Client: The site on my target, an XRE family transcriptional regulator from Paenibacillus mucilaginosus, features an arginine in a loop. I have a nanobody design against it.

Target: MVGVKKAVIKKEVLLSEMKRKKVLSMKELASNTGISQSTLSLIMNGKRSPGSKVIGSMIAYFECSFERLFFYDTPLTKVNNK

Starting nanobody: QVQLQESGGGLVQAGGSLRLSCAASGTIFGLSPAGWYRQAPGKEREFVAAISSGGSTNYADSVKGRFTISRDNAKNTVYLQMNSLKPEDTAVYYCAVEREVDGGLYSDAYWGQGTQVTVSS

Predicted complex (target, then binder):
Amino acid sequence: MVGVKKAVIKKEVLLSEMKRKKVLSMKELASNTGISQSTLSLIMNGKRSPGSKVIGSMIAYFECSFERLFFYDTPLTKVNNK
Amino acid sequence: QVQLQESGGGLVQAGGSLRLSCAASGTIFGLSPAGWYRQAPGKEREFVAAISSGGSTNYADSVKGRFTISRDNAKNTVYLQMNSLKPEDTAVYYCAVEREVDGGLYSDAYWGQGTQVTVSS
Repeated sequence: MVGVKKAVIKKEVLLSEMKRKKVLSMKELASNTGISQSTLSLIMNGKRSPGSKVIGSMIAYFECSFERLFFYDTPLTKVNNK
Repeated sequence: QVQLQESGGGLVQAGGSLRLSCAASGTIFGLSPAGWYRQAPGKEREFVAAISSGGSTNYADSVKGRFTISRDNAKNTVYLQMNSLKPEDTAVYYCAVEREVDGGLYSDAYWGQGTQVTVSS
């Protein structure tokens, strides 16, 4: 594993997977995954990075790979994006 | 809650050596992944070295064979031994540690303030 990395959710892929599973709201997603709405909101808005519990629950629920729903980003790799 | 303190930077002649330390306070480390990054003026921050939870190491090509990352979990400290230093190694070096919080709901990256390494010819 290289350095410190943070997983970031692919929002549009998540919405597509929700449509495929006929999940119509974040409230329903929270109920189905066991991840609270507040936790999902913080992750979707980029306020917090998902930990292994969130990643594992999402991958298990959608029956997909990590790479389908997430990518890795490091906070410091975007220094030139001022 | 978590603080990282780098030390060991300074001015050194080319061919010389420095050992950087990154001491953590609070309830981190143990098996947390850790690493070193560096940034020279006007350049993007770049990866230098990392050590995984299991102790596996990885290095940027530019430092392989010259730099060694290690850690002492009992002291909550990560080290970077830098040998055969070149002027191109001049940069601010940052320690980073990844830690999960709130029972695994979130992952945080913790960064030190950086320590200057200057390699003169």

Consultant: That is the target's Arg48, which forms a salt bridge with Asp108 in the binder's CDR3 loop. Numbering runs sequentially along each chain, without an antibody scheme. All structures and binding effects here are computed, not measured. Each step is compared with the parent, the best design so far.

Client: Could V101L with Y106A, both in CDR3, boost binding?

Consultant: No, predicted binding falls sharply. The binder's Val101 only grazes the target's Arg48, but Tyr106 hydrogen-bonds to the target's Thr39 and rests against Ile43 and Arg48. The variant has no reliable pose. Losing the ring is the likelier cause, though the pair leaves that open.

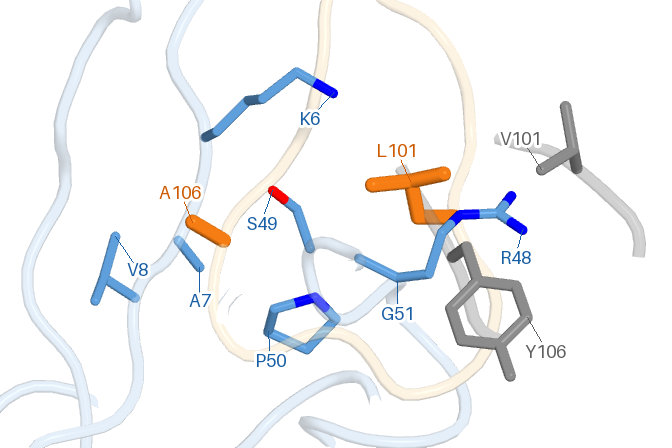
Y106A and V101L overlaid on the parent's pose near target Arg48, Ser49 and Pro50, with old side chains gray, new ones orange and target residues blue. These views use one predicted model apiece and draw its polar contacts as dashes; the text goes by what most predictions agree on, which may be fewer bonds.

Client: Where does E98D with Y106A land relative to the parent?

Consultant: Far below it in the predictions, again without a dependable pose. The binder's Glu98 in CDR3 merely brushes the target's Lys5, so suspicion falls on the replacement both steps share, Y106A.

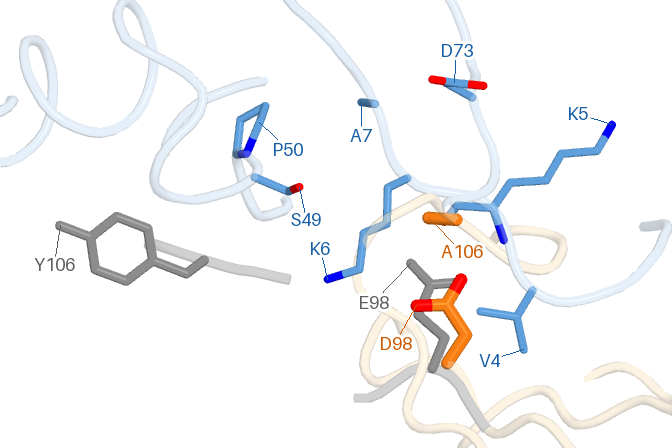
Y106A and E98D overlaid on the parent's pose near target Lys5, Ser49 and Pro50.

Client: Would G104Y mature affinity?

Consultant: No, it greatly erodes predicted affinity. Gly104 in CDR3 makes backbone hydrogen bonds with the target's Ser52 and Lys53, and with tyrosine no convincing pose emerges. That close approach may need glycine's small size or flexibility.

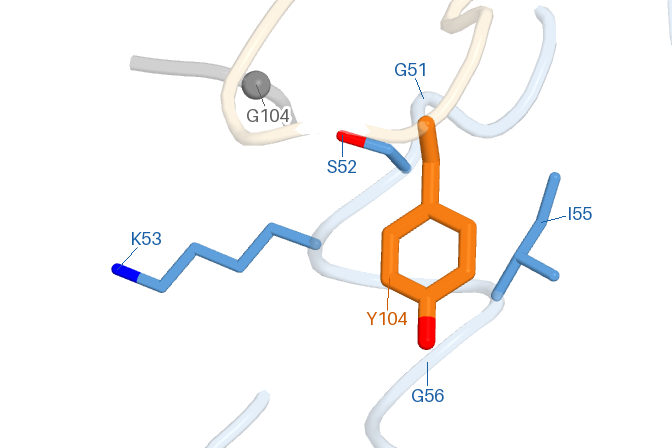
G104Y overlaid on the parent's pose near target Ser52 and Lys53.

Client: What affinity change is expected for E100T?

Consultant: A large predicted decrease. Glu100 in CDR3 lies against the target's Gly51 and Ser52, hydrogen-bonding to Ser52's side chain and backbone. Threonine is probably too short to do this, and the pose becomes uncertain.

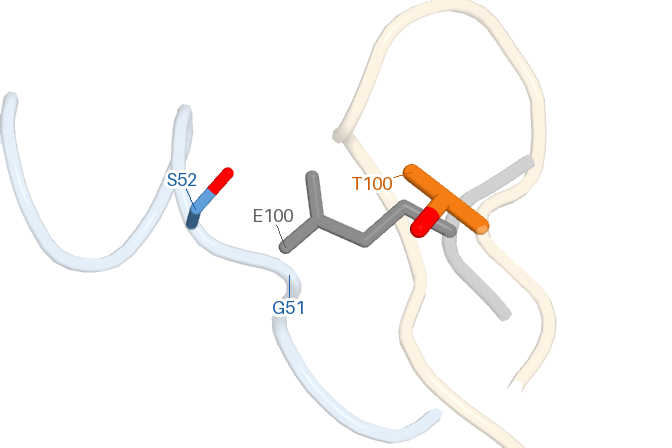
E100T beside target Gly51 and Ser52.

Client: How does S107R affect recognition of the target?

Consultant: Predicted recognition improves, making this the new parent. Serine and arginine at this CDR3 position make the same backbone hydrogen bond with the target's Ser49, so the contacts don't explain the gain.

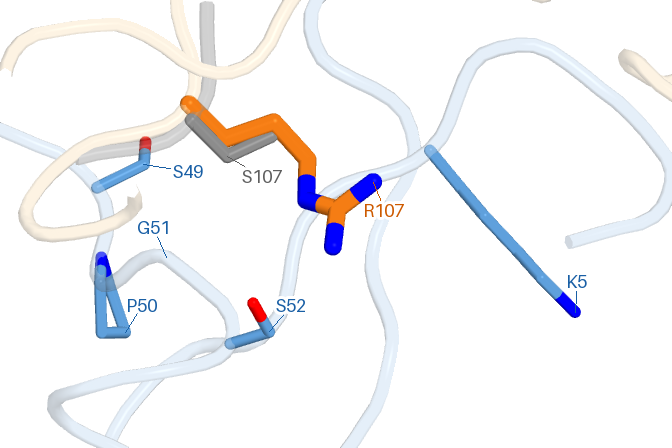
S107R near target Ser49, Pro50 and Gly51.

Client: How do G103Y and L105K together affect the favourability of binding?

Consultant: It drops steeply in the model, with no trustworthy pose. In CDR3, Gly103 skims the target's Lys53, while Leu105 leans on it and makes a backbone hydrogen bond to Gly51. A lysine might be repelled by Lys53, or the tyrosine might crowd the loop.

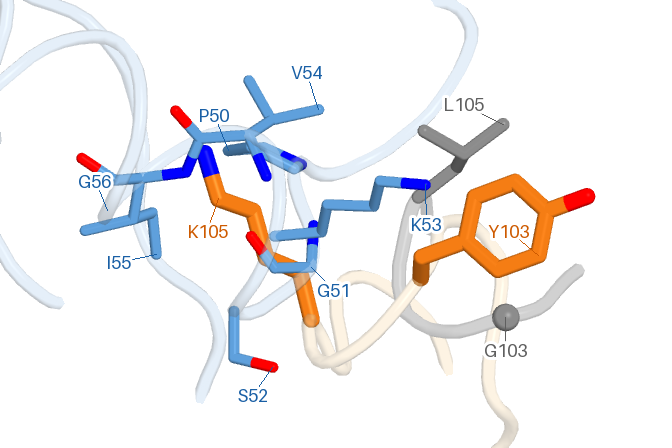
L105K and G103Y overlaid on the parent's pose near target Gly51 and Lys53.

Client: Could E98L with Y106D strengthen binding?

Consultant: No, it is predicted to weaken binding, and the nanobody sits differently. Its Leu98 meets the target's Leu76, where glutamate had brushed Gly3 to Lys5. Its Asp106 makes no lasting contact, giving up the tyrosine's hold on the target's Thr39, Ile43 and Arg48.

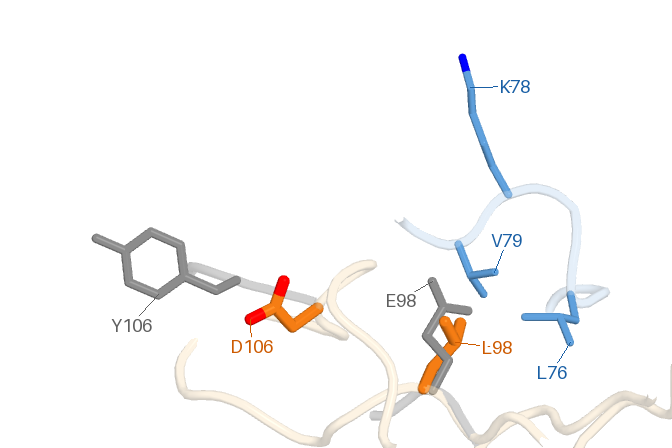
Y106D and E98L near target Leu76 and Val79, with the parent overlaid on the new pose.

Client: Where does P33S with A109Y land?

Consultant: Above the parent in the predictions, so both are carried forward. Ser33 in CDR1, like the proline, only grazes the target's Gly3 and Val4. In CDR3, Ala109 has no stable contact in the parent, whereas Tyr109 hydrogen-bonds to the target's Lys5 backbone and lies against Lys5, Lys6 and Ser49. The binder's Asn58 also gains a hydrogen bond to the target's Val2 backbone and Arg107 meets Gly51, while Tyr37 leaves Val4. The new ring plausibly helps, but its share isn't isolated.

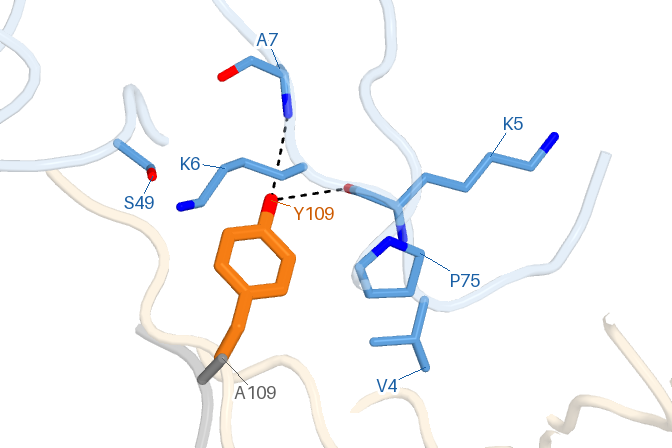
A109Y among target Lys5, Lys6 and Ser49.

Client: Would S56G with D102H count as affinity-maturing?

Consultant: No, predicted affinity erodes badly and no firm pose remains. Ser56 in CDR2 hardly reaches the target's Val2, and Asp102 in CDR3 hardly reaches Arg48. Losing negative charge near that arginine might matter, but such faint contacts settle nothing.

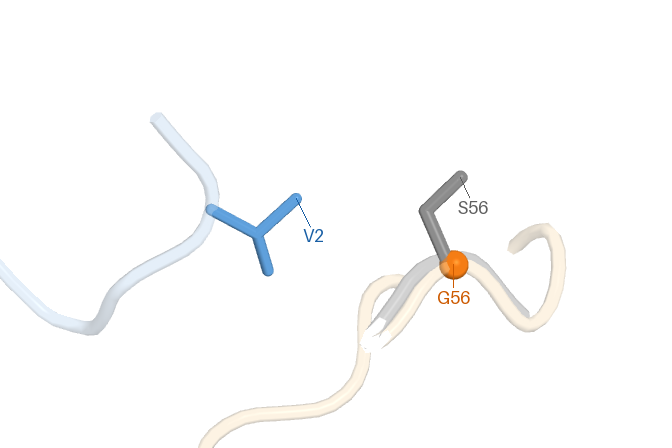
S56G overlaid on the parent's pose near target Val2.

Client: What affinity change is expected for S56T?

Consultant: None to speak of in the predictions, so the parent stays. Threonine's extra methyl group gives fuller contact with the target's Val2, while the binder's Tyr109 loses touch with the target's Ser49.

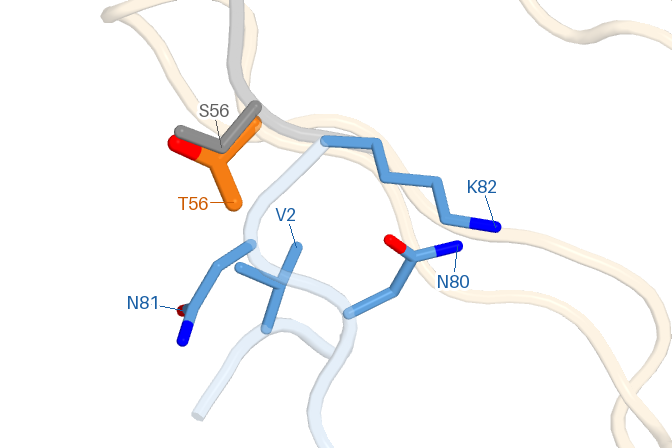
S56T near target Val2.

Client: What does D108G do to recognition?

Consultant: Predicted recognition suffers greatly, leaving the pose unresolved. Glycine removes the binder's salt bridge to the target's Arg48 and may also loosen CDR3.

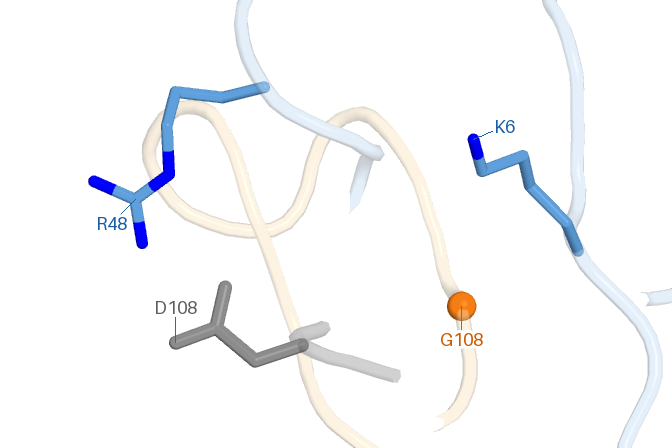
D108G overlaid on the parent's pose near target Arg48 and Lys6.

Client: How is binding favourability affected by A34M with S56D?

Consultant: It goes up in the model, and this becomes the parent. Met34 in CDR1 and Asp56 in CDR2 only skim the target's Val4 and Val2 respectively, like their predecessors. The binder's framework Phe47 gains contact with the target's Lys5, while Tyr109 loses Ser49. Any benefit may be indirect, and neither replacement can take sole credit.

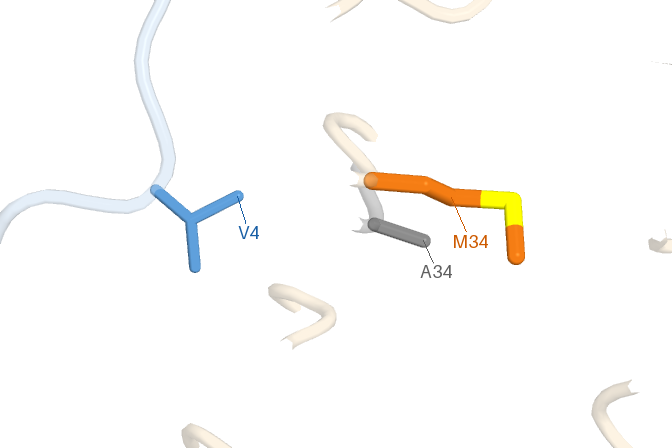
A34M near target Val4.

Client: Could D108L with Y109I boost binding?

Consultant: No, predicted binding weakens severely, and no credible pose appears. Leucine cannot form the salt bridge with the target's Arg48. Isoleucine replaces a ring that spans the target's Val4, Lys5, Lys6 and Pro75 and hydrogen-bonds to the Lys5 backbone. Either loss could be responsible.

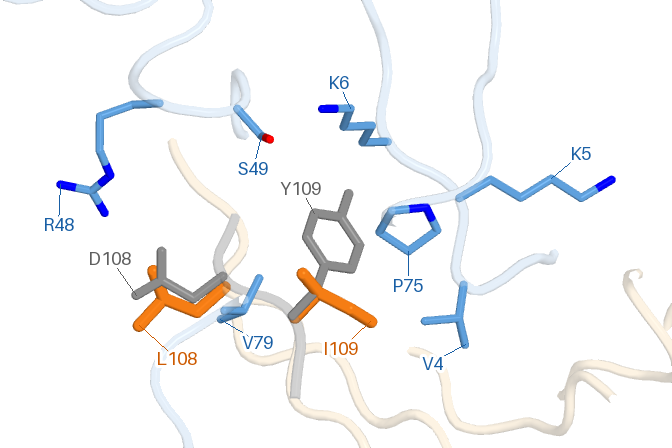
Y109I and D108L overlaid on the parent's pose near target Lys5, Arg48 and Pro75.

Client: Where does E100S with Y106F land?

Consultant: Far below the parent in the predictions, with no settled pose. Serine, like threonine, probably cannot reach the target's Ser52, and phenylalanine lacks the hydroxyl for bonding to Thr39. Since shortening the binder's Glu100 is costly alone, this says little about phenylalanine.

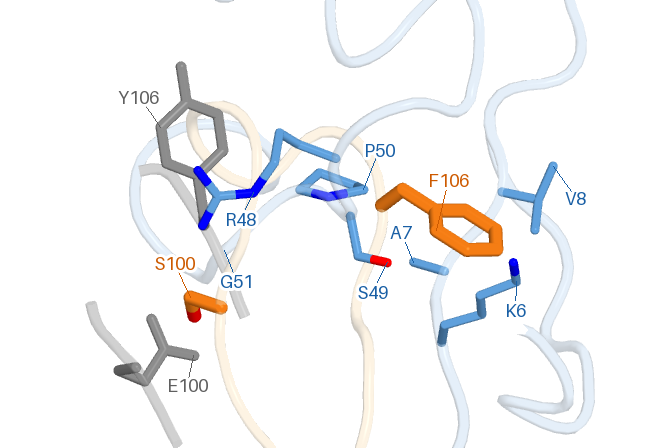
Y106F and E100S overlaid on the parent's pose near target Arg48, Ser49 and Gly51.

Client: Would Y110Q mature affinity?

Consultant: No, predicted affinity falls a long way. Tyr110 in CDR3 rests on the target's Asn81, whereas glutamine finds no consistent partner, and the binder's Phe47 loses the target's Lys5. The broad ring may steady both CDR3 and the target's tail.

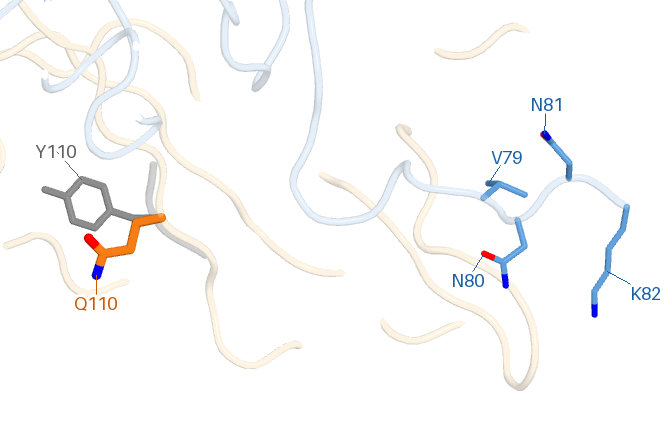
Y110Q near target Val79 and Asn81.

Client: What affinity change is expected for G35Q with Y106W?

Consultant: A large computed decrease. Gln35 in CDR1 hydrogen-bonds to the backbone of the target's Gly3 and Val4, where glycine just brushed Val4. Trp106 keeps the tyrosine's packing and adds the target's Leu42 and Ser49, but loses the Thr39 hydrogen bond. The binder's Leu105 and Trp111 gain contacts, while Phe47, Ala50 and Asn58 lose interactions with the target's N-terminal stretch. The added bulk may disturb the fit.

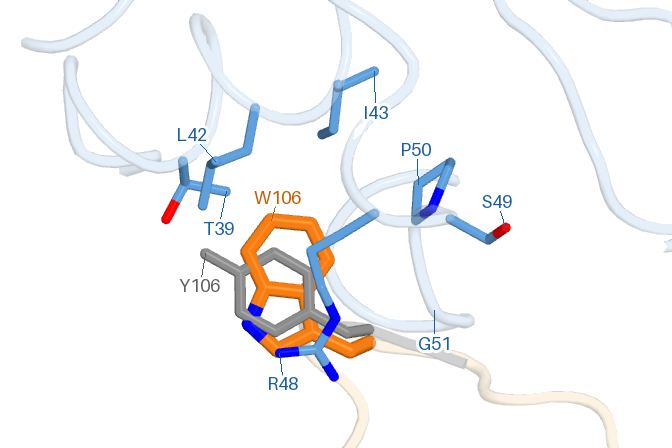
Y106W among target Thr39, Leu42, Ile43 and Arg48.

Client: How does R107Q affect recognition?

Consultant: It suffers markedly in the model. The binder's Gln107 keeps the backbone hydrogen bond with the target's Ser49 but loses arginine's contact with Gly51, and Phe47 again leaves the target's Lys5. As arginine also outperforms serine, its length or charge probably matters.

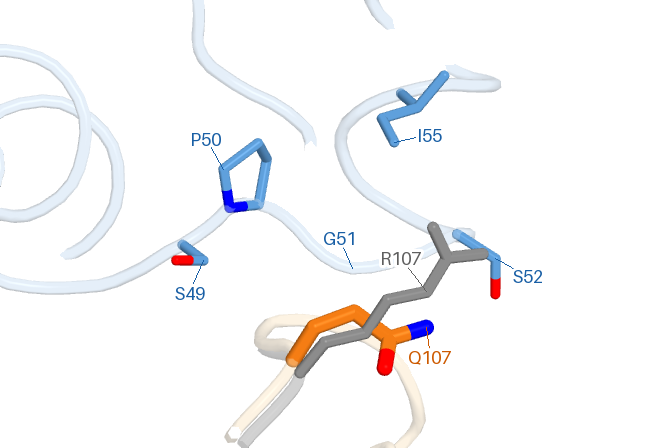
R107Q near target Ser49 and Gly51.

Client: How is binding favourability affected by N58D with D108L?

Consultant: It is predicted to go down sharply. Asp58 in CDR2 still touches the target's Val2, but trades the backbone hydrogen bond there for a salt bridge to Lys5. The binder's Leu108 only grazes the target's Arg48, and Tyr106 loses Ile43, though Ser33 gains Gly3. The new salt bridge seemingly cannot offset these losses.

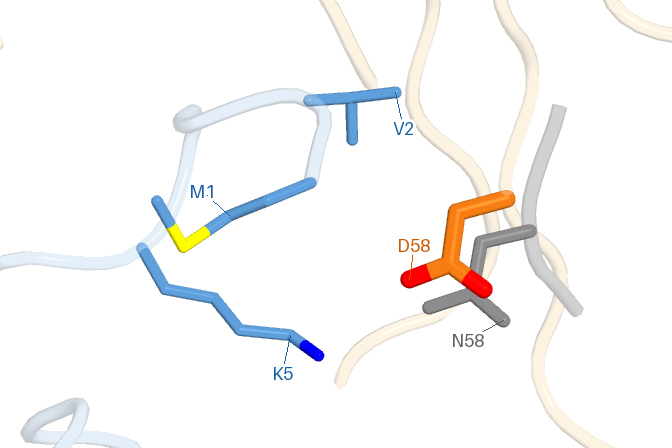
N58D near target Val2 and Lys5.

Client: Which design is best overall?

Consultant: The one carrying P33S, A34M, S56D, S107R and A109Y. Its modelled interface is confident, and its predicted binding is far better than the starting design's.

Final nanobody: QVQLQESGGGLVQAGGSLRLSCAASGTIFGLSSMGWYRQAPGKEREFVAAISSGGDTNYADSVKGRFTISRDNAKNTVYLQMNSLKPEDTAVYYCAVEREVDGGLYRDYYWGQGTQVTVSS

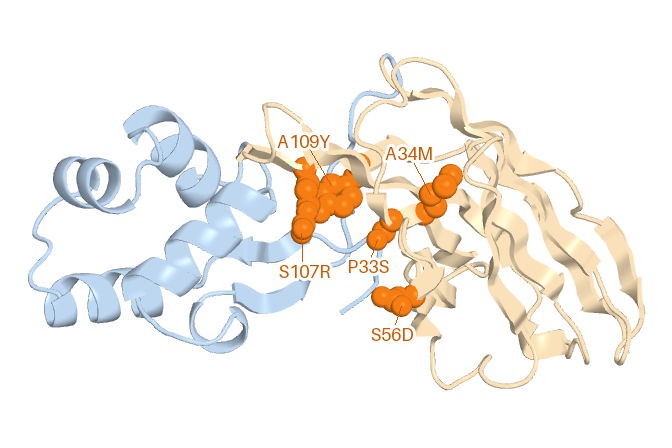
The whole final complex, with the target pale blue, the binder pale orange and side chains that differ from the start as orange spheres.

Client: So what does this target want from a binder?

Consultant: The predictions favor a CDR3 whose backbone follows the target from Ser49 to Lys53, with glycine at binder position 104 and a long arginine at 107. They favor Glu100 reaching the target's Ser52 and Asp108 pairing with Arg48. Tyrosines suit binder position 106 against the target's Thr39 and Ile43, 109 against Lys5 and Pro75, and 110 against Asn81, although only the last is tested alone. The binder's Tyr37, Phe47, Ala50 and Asn58 hold the target's N-terminal stretch, and position 56 tolerates several polar side chains.

They argue against shortening the binder's Glu100, adding bulk at Gly104, removing Asp108's charge, or giving up those tyrosines or Arg107. New contacts that come at the expense of established ones bring no predicted guarantee of tighter binding.